Designing a minibinder against a helical face of an amidohydrolase

A protein surface that mixes hydrophobic and charged side chains poses a double problem: a binder must shield the oily groups from water without stranding polar groups away from their partners. The site considered here, on an amidohydrolase from a Planctomycetota bacterium, is such a surface, formed mostly by helices. The binder is a 66-residue miniprotein with three helices. All structures and outcomes below are predictions from a structural model, plausible but untested by experiment.

Target sequence, possibly one domain of the enzyme: MTAESDDPKAILDRAAPQLAHLWMIRTFLKHAEEVQDHDDVLEVPRALFDAIRAAEPSMEAGDYTRALHKLRGKFPKVEAARDLYLARYREISDHTNHQMAALSLDAAVKALGEIISVKGTG

Starting binder sequence: MSKKEFLKEAKKELEKILKKRFGGNNSPRMKRFKNMLFDVLEKGADKAIDEGISPKEFVRRFLFDD

Co-folded model of the target and the binder:
Amino acid sequence: MTAESDDPKAILDRAAPQLAHLWMIRTFLKHAEEVQDHDDVLEVPRALFDAIRAAEPSMEAGDYTRALHKLRGKFPKVEAARDLYLARYREISDHTNHQMAALSLDAAVKALGEIISVKGTG
Amino acid sequence: MSKKEFLKEAKKELEKILKKRFGGNNSPRMKRFKNMLFDVLEKGADKAIDEGISPKEFVRRFLFDD
């Protein structure tokens, strides 16, 4: 029922667990040796971290409207990163860690998108 | 410091930071992610030891560097 409440702080509070999951996934992918040979895939952890950091200064300043705006602005790149990794993770490694990261990334991005989505109509 | 001792201290620091961020969440999914992070942390330890980086500084860079 986000259509009846646009309180940015409440939205960001609901988003925080998903942002923490994205941070963990970013940390794994940044350091995974299997990813180091794939410069295009290294954009995935970068895009995730960029989105997390984009909102931080405004969050710390208590400007939740701006923080949410920044997060929403980065979200298309987060979605693209999710799509890229889902398309590529099997080529990178057969290891179940990459399967888990892919499933978790997909789930976290879907949940985040629903939490921060703008009502699609005026 | 031996590799074993270095990793013990690094894992302890990593767990402390994760507990602070996730409030002690112990779901099966969270435990699996912690193990994934421990695996990657362990693989980077030799380089950190060679560079003379403390376990705490190693974990800080691991989590927060670009």

Target residues are marked as such throughout, and all others belong to the binder. At the start, the binder's second helix lays F33, M36, L37 and V40 across a patch that includes target M24, I25, F28 and M100. The first and third helices both meet target W23, while the tail, D65 and D66, reaches target R26, K30 and R53. Each variant is made from the running best and compared with it, and its swaps are carried forward only if it ranks higher.

With L37->Q + D65->S, the modelled interaction gets weaker. Q37, in the second helix, forms a hydrogen bond to the backbone of target M24 but gives up leucine's contact with target F28. In the tail, S65 keeps the backbone hydrogen bond to target R26 and loses the one to target K30. The new polar bond apparently does not repay these losses.

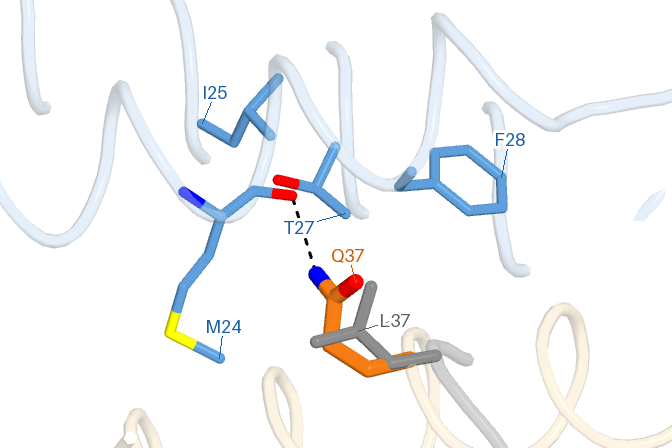
L37->Q beside target M24, T27 and F28, with the old side chain in gray, the new one in orange and target residues in blue. Only one of the repeated predictions is pictured each time, with dashes for its possible hydrogen bonds; the text goes by what most predictions agree on, which may be fewer bonds.

The variant F33->R + V40->R + D65->N ranks far lower. It cannot be placed on the target with confidence, so its contacts are unknown. F33 normally rests on target M24, I25 and S104, and V40 on target F28 and H31. Burying charged arginines in these largely nonpolar places is probably costly.

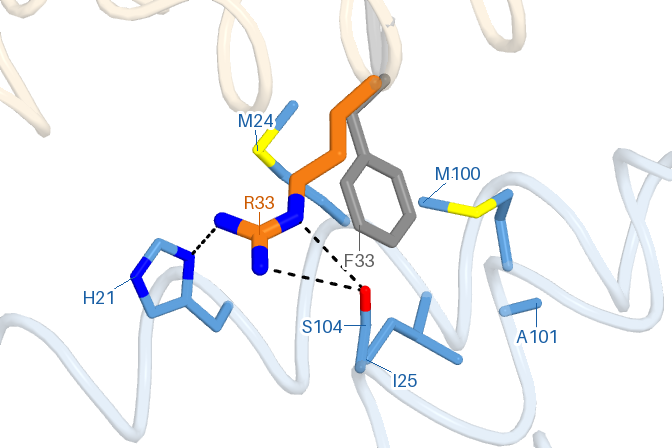
F33->R with target H21, M24, I25 and S104.

F33->Y + F62->L + D66->L is strongly disfavored by the calculation. Y33 retains the phenylalanine's contacts and adds a hydrogen bond to target H21. In the third helix, however, L62 no longer reaches target T27, and L66 trades the salt bridge with target R53 for packing against target F49 and R53. M30 also leaves target M24. The losses near the C terminus may outweigh any benefit at position 33, though the effects cannot be separated.

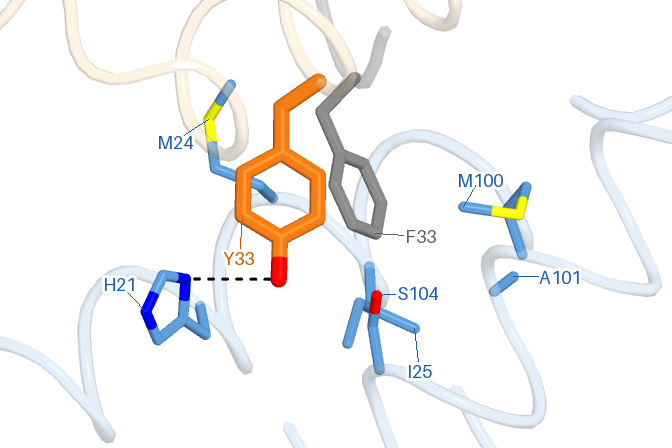
F33->Y among target H21, M24, I25 and S104.

R29->F + D39->H + V40->N is expected to be a much weaker binder. All three swaps lie in the second helix. F29 settles against target M24 and M100 in place of arginine's hydrogen bond to target S104, and H39 finds no lasting partner. N40 only grazes target H31, where valine covers target F28 and H31. Since F33 also loses target I25 and S104, the whole helix seems less well seated.

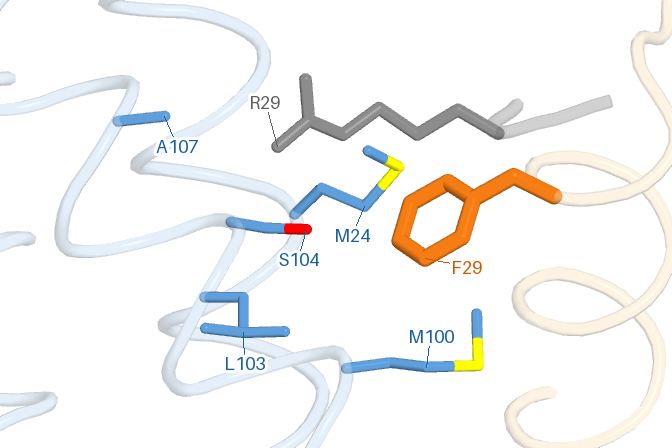
R29->F with target M24, M100 and S104.

The combination R32->M + D65->G + D66->S ranks lower. M32 lies against target M100 just as arginine does, so the visible change is in the tail. Both tail positions lose their backbone hydrogen bonds to target K30, and neutral S66 cannot form the salt bridge with target R53. This basic patch appears to prefer an acidic partner.

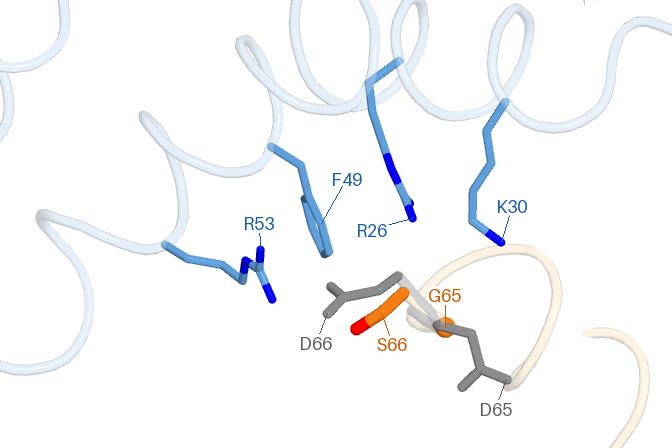
D65->G and D66->S near target R26, K30 and R53.

For L18->R + D66->F, the predicted interaction is weaker. In the first helix, R18 meets target M24 instead of the ring of target W23. F66 makes only glancing contacts, having lost the aspartate's bonds to target K30 and R53. An aromatic ring seems a poor substitute for that charge, even with target F49 nearby.

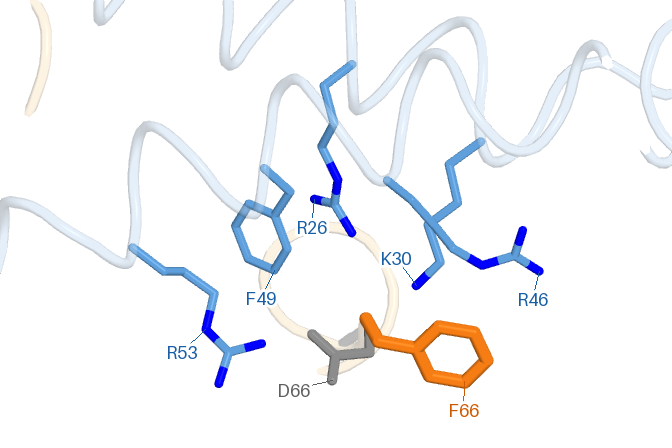
D66->F with target R26, K30, R46, F49 and R53.

P28->S + R32->M + F33->Y ranks higher and becomes the running best. S28, like the proline, has no regular contact with the target, and M32 stays on target M100. Y33 preserves the ring's packing against target M24, I25 and S104 while adding packing and a hydrogen bond to target H21. Along the same helix, R29 gains target H21, M36 gains target A101, and D39 bonds to target N97. Tyrosine is a plausible contributor, but it also occurs in an earlier, much lower-ranked variant, so it does not guarantee a gain.

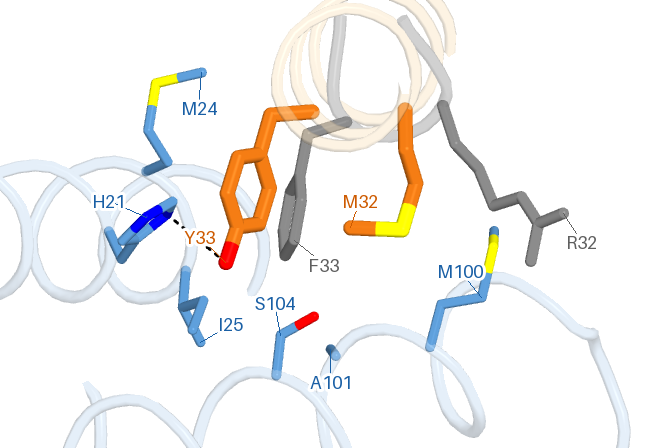
F33->Y and R32->M with target H21, M24, M100 and S104.

The calculation places F22->L + L37->P far below the running best, and yields no reliable arrangement of the complex. F22, in the loop after the first helix, ordinarily covers target A20 and M24, while L37 covers target M24, T27 and F28. Proline lacks the backbone NH that a helix needs and may distort the second helix; the smaller side chain at position 22 could add to the damage.

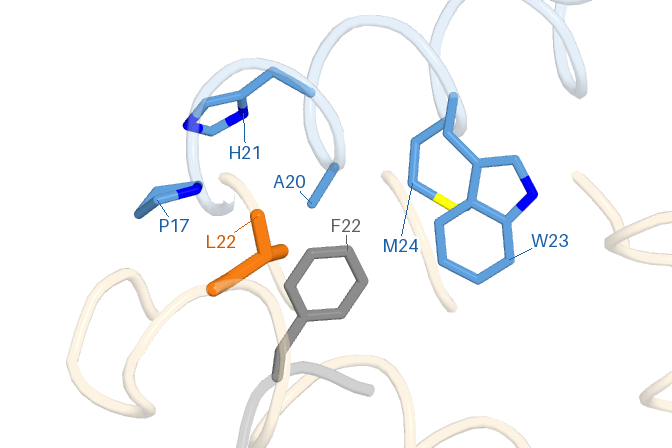
F22->L with target A20, W23 and M24.

With Y33->I + F62->M, the modelled interaction gets much weaker. M62 reproduces the phenylalanine's contacts with target T27 and H31. I33, by contrast, keeps only target M24, losing target I25 and S104 along with the hydrogen bond to target H21, and M36 parts from target M100. A short, branched side chain probably cannot fill the space that the ring occupies.

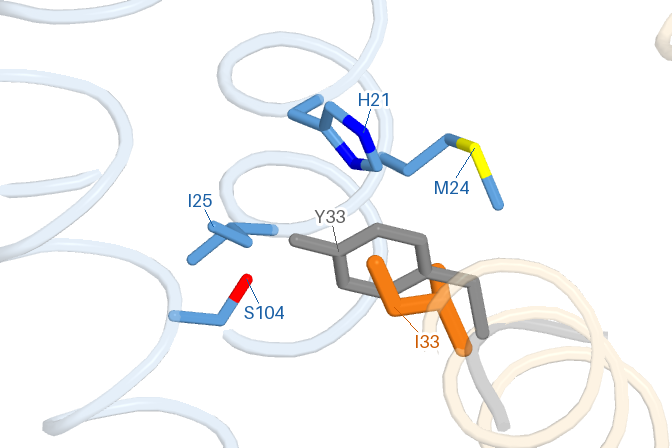
Y33->I among target H21, M24, I25 and S104.

L18->V + L63->E is disfavored by the calculation. The shorter V18 holds target M24 but releases target W23. At the end of the third helix, E63 loses leucine's packing on that tryptophan and its backbone hydrogen bonds to target W23 and R26. F64 also leaves target W23, and although I17 now reaches it, poorer coverage of the indole is a likely cause.

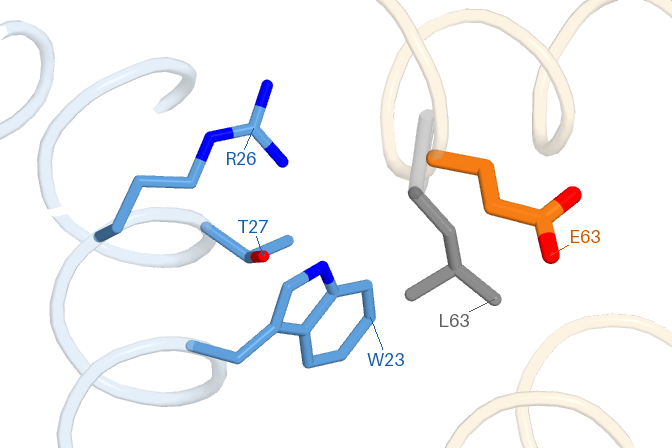
L63->E beside target W23, R26 and T27.

The variant L18->W + M36->T ranks far lower. Bulky W18 touches target A20 instead of target W23 and M24. Where the long, flexible M36 spans target F28, N97, M100 and A101, threonine meets only target M24. Y33 loses target I25 and S104 as well, suggesting that the binder shifts as a whole.

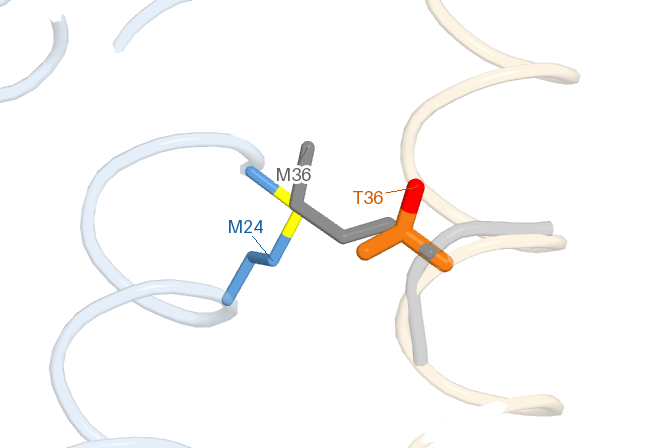
M36->T near target M24, with the old binder laid onto the new pose.

I17->K + L63->F is expected to bind much more weakly. I17 only brushes target W23, and lysine makes no consistent contact. F63 stays on target W23 and adds target T27, but the backbone hydrogen bond to target R26 disappears, as does the contact of M36 with target M100. These modest changes do not fully explain so large a drop.

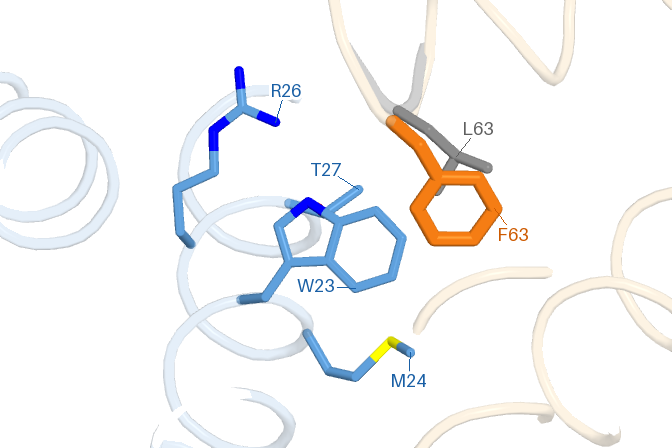
L63->F with target W23, R26 and T27.

The pair L37->Q + V40->I ranks lower. I40 touches target F28 and H31 as valine does. Q37 again bonds to the backbone of target M24, but of leucine's packing against target M24, T27 and F28, only the threonine contact survives. Both glutamine variants thus lose target F28, which argues for a hydrophobic residue at position 37.

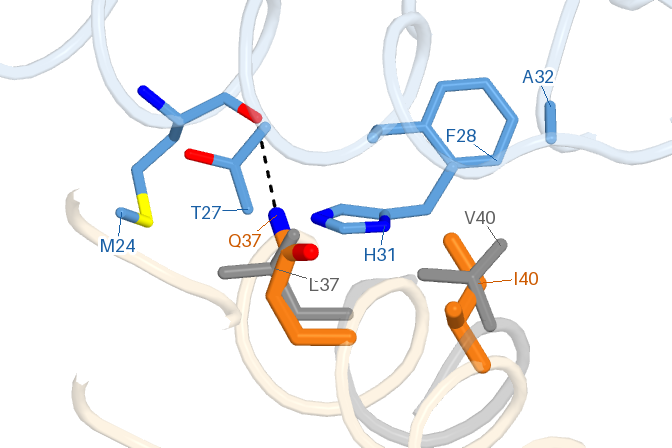
L37->Q and V40->I with target M24, T27, F28 and H31.

With G23->P + G24->V, the modelled interaction gets stronger, and both swaps enter the running best. Neither glycine, in the loop between the first two helices, has a stable target contact. V24 now rests against target H21, and P23 lightly touches target P17 and A20. The gain may come from added nonpolar contact, from a stiffer loop with less freedom to lose on binding, or from both.

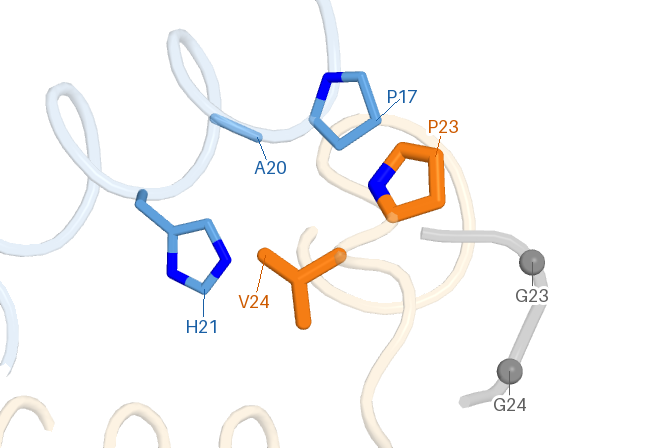
G24->V and G23->P near target P17, A20 and H21, with the old binder laid onto the new pose.

R29->Y + Y33->L is expected to be a weaker binder. Y29 keeps arginine's contact with target H21 and bonds to the backbone of target S104. L33, however, lacks the hydrogen bonds that Y33 now makes to target H21 and S104, and it misses target I25. Farther along, V40 loses target A32 and K43 loses target E33. A tyrosine one helical turn away apparently cannot stand in for Y33.

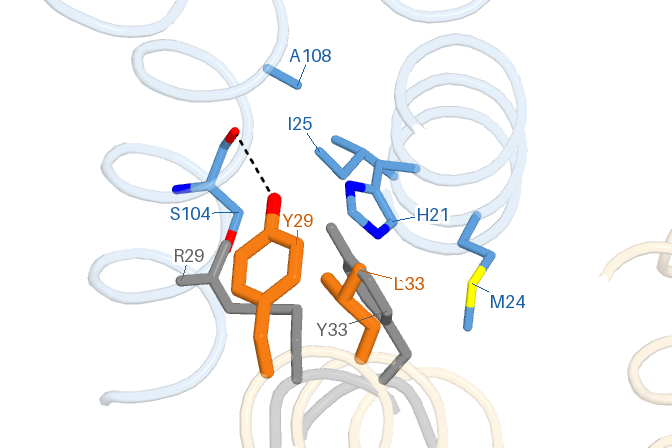
Y33->L and R29->Y with target H21, M24, I25 and S104.

V24->K + L63->A + D65->I is heavily disfavored by the calculation. K24 abandons the valine's contact with target H21, yet A63 and I65 keep their backbone hydrogen bonds and even add contacts with target W23 and K30, respectively. Other losses are remote: D39, V40 and K43 part from target N97, A32 and E33. The local contacts alone do not account for the size of the fall.

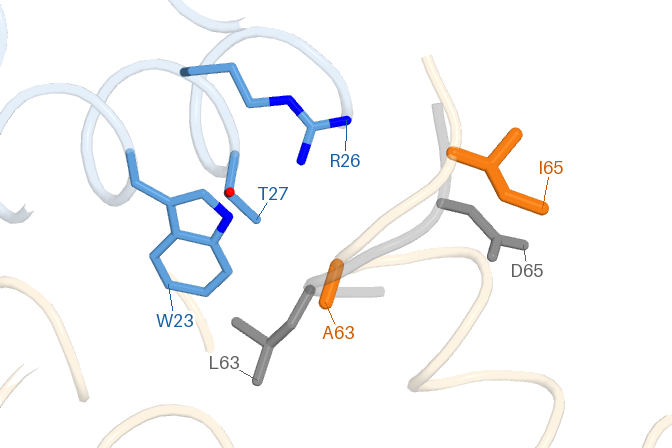
L63->A and D65->I with target W23, R26 and T27.

For R21->Q + R29->E + V40->I, the predicted interaction is much weaker. Q21 lies more fully against target W23 than arginine does, and E29 exchanges packing on target H21 for a hydrogen bond to target S104. I40 keeps target H31 but loses target F28 and A32, while Y33 loses target H21 and M36 loses target A101. Because I40 retains target F28 in an earlier variant, the disruption may reflect the combination more than isoleucine itself.

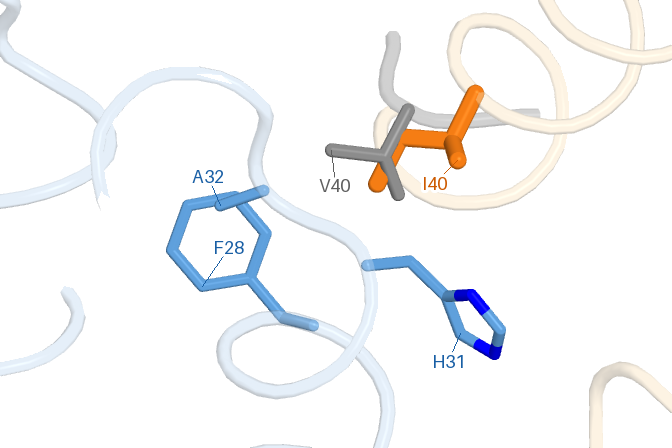
V40->I beside target F28, H31 and A32.

The variant V24->G + Y33->I ranks far lower. Glycine removes the loop's contact with target H21. I33 touches target H21, M24 and S104, but misses target I25 and has no hydroxyl to replace the tyrosine's hydrogen bonds. Both swaps loosen the hold on the same histidine, which plausibly compounds their effects.

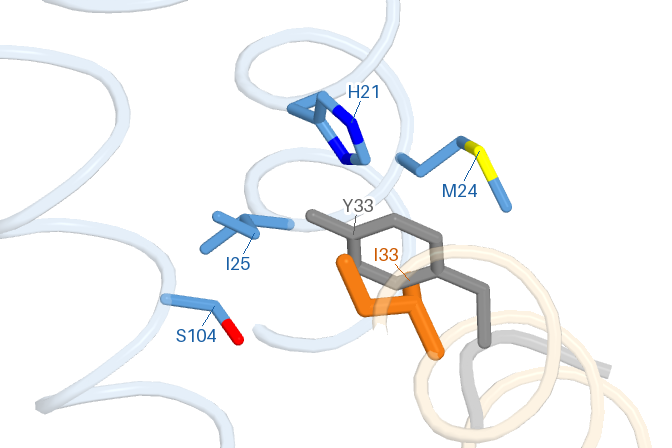
Y33->I with target H21, M24, I25 and S104.

L18->I + N25->L is favored by the calculation and becomes the running best. I18 keeps leucine's contact with target M24. In the loop, where polar N25 has no steady partner, L25 lies across target A20, H21 and M24, and V24 gains target P17. Wider hydrophobic coverage is the likeliest explanation, although neither swap is tested alone.

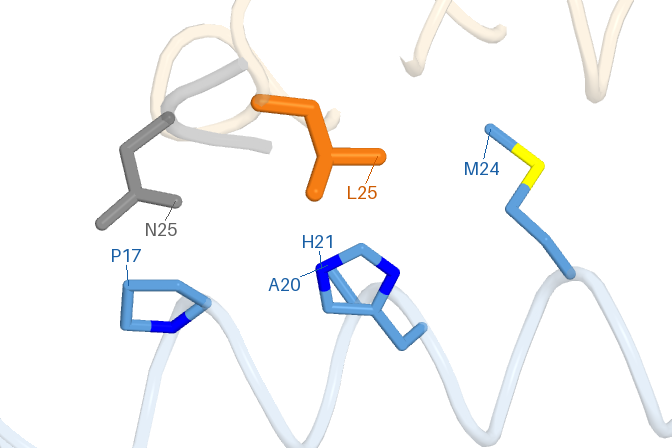
N25->L with target P17, A20, H21 and M24.

This variant is the overall best. It ranks far above the start, has a confidently predicted interface, and carries L18->I + G23->P + G24->V + N25->L + P28->S + R32->M + F33->Y.

Final binder sequence: MSKKEFLKEAKKELEKIIKKRFPVLNSSRMKMYKNMLFDVLEKGADKAIDEGISPKEFVRRFLFDD

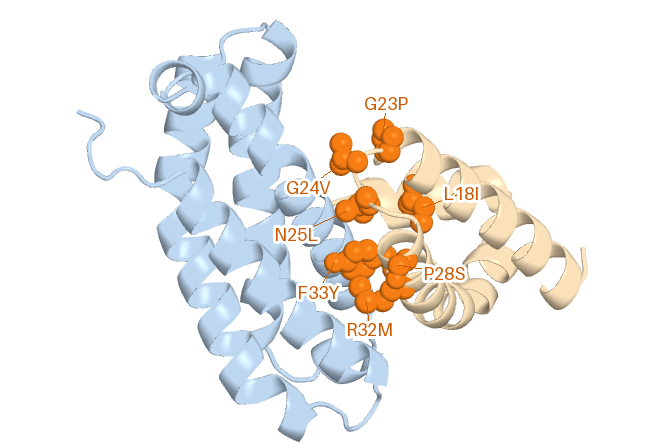
The final complex, with the target in pale blue, the binder in pale orange and side chains that differ from the start as orange spheres.

Because every variant combines swaps, preferences at single positions remain inferences. The predictions favor a hydrophobic face on the second helix, with a long methionine at 36 between target F28 and M100, leucine at 37 against target T27 and F28, and a compact valine at 40 beside target H31. At 33 they favor an aromatic ring, best represented by a tyrosine that covers target M24 and I25 while bonding to target H21 and S104.

Around this core, the predictions favor an aliphatic residue at 18 and a nonpolar loop, with F22, V24 and L25 covering the target helix from P17 to M24. F62, L63 and F64 supply hydrophobic contact with target W23, T27 and H31, and the acidic D65 and D66 suit target R26, K30 and R53. They disfavor charged or small polar residues on the second helix's hydrophobic face, proline in its middle, aliphatic replacements at 33, departures from leucine at 63, and removal of the tail's negative charge.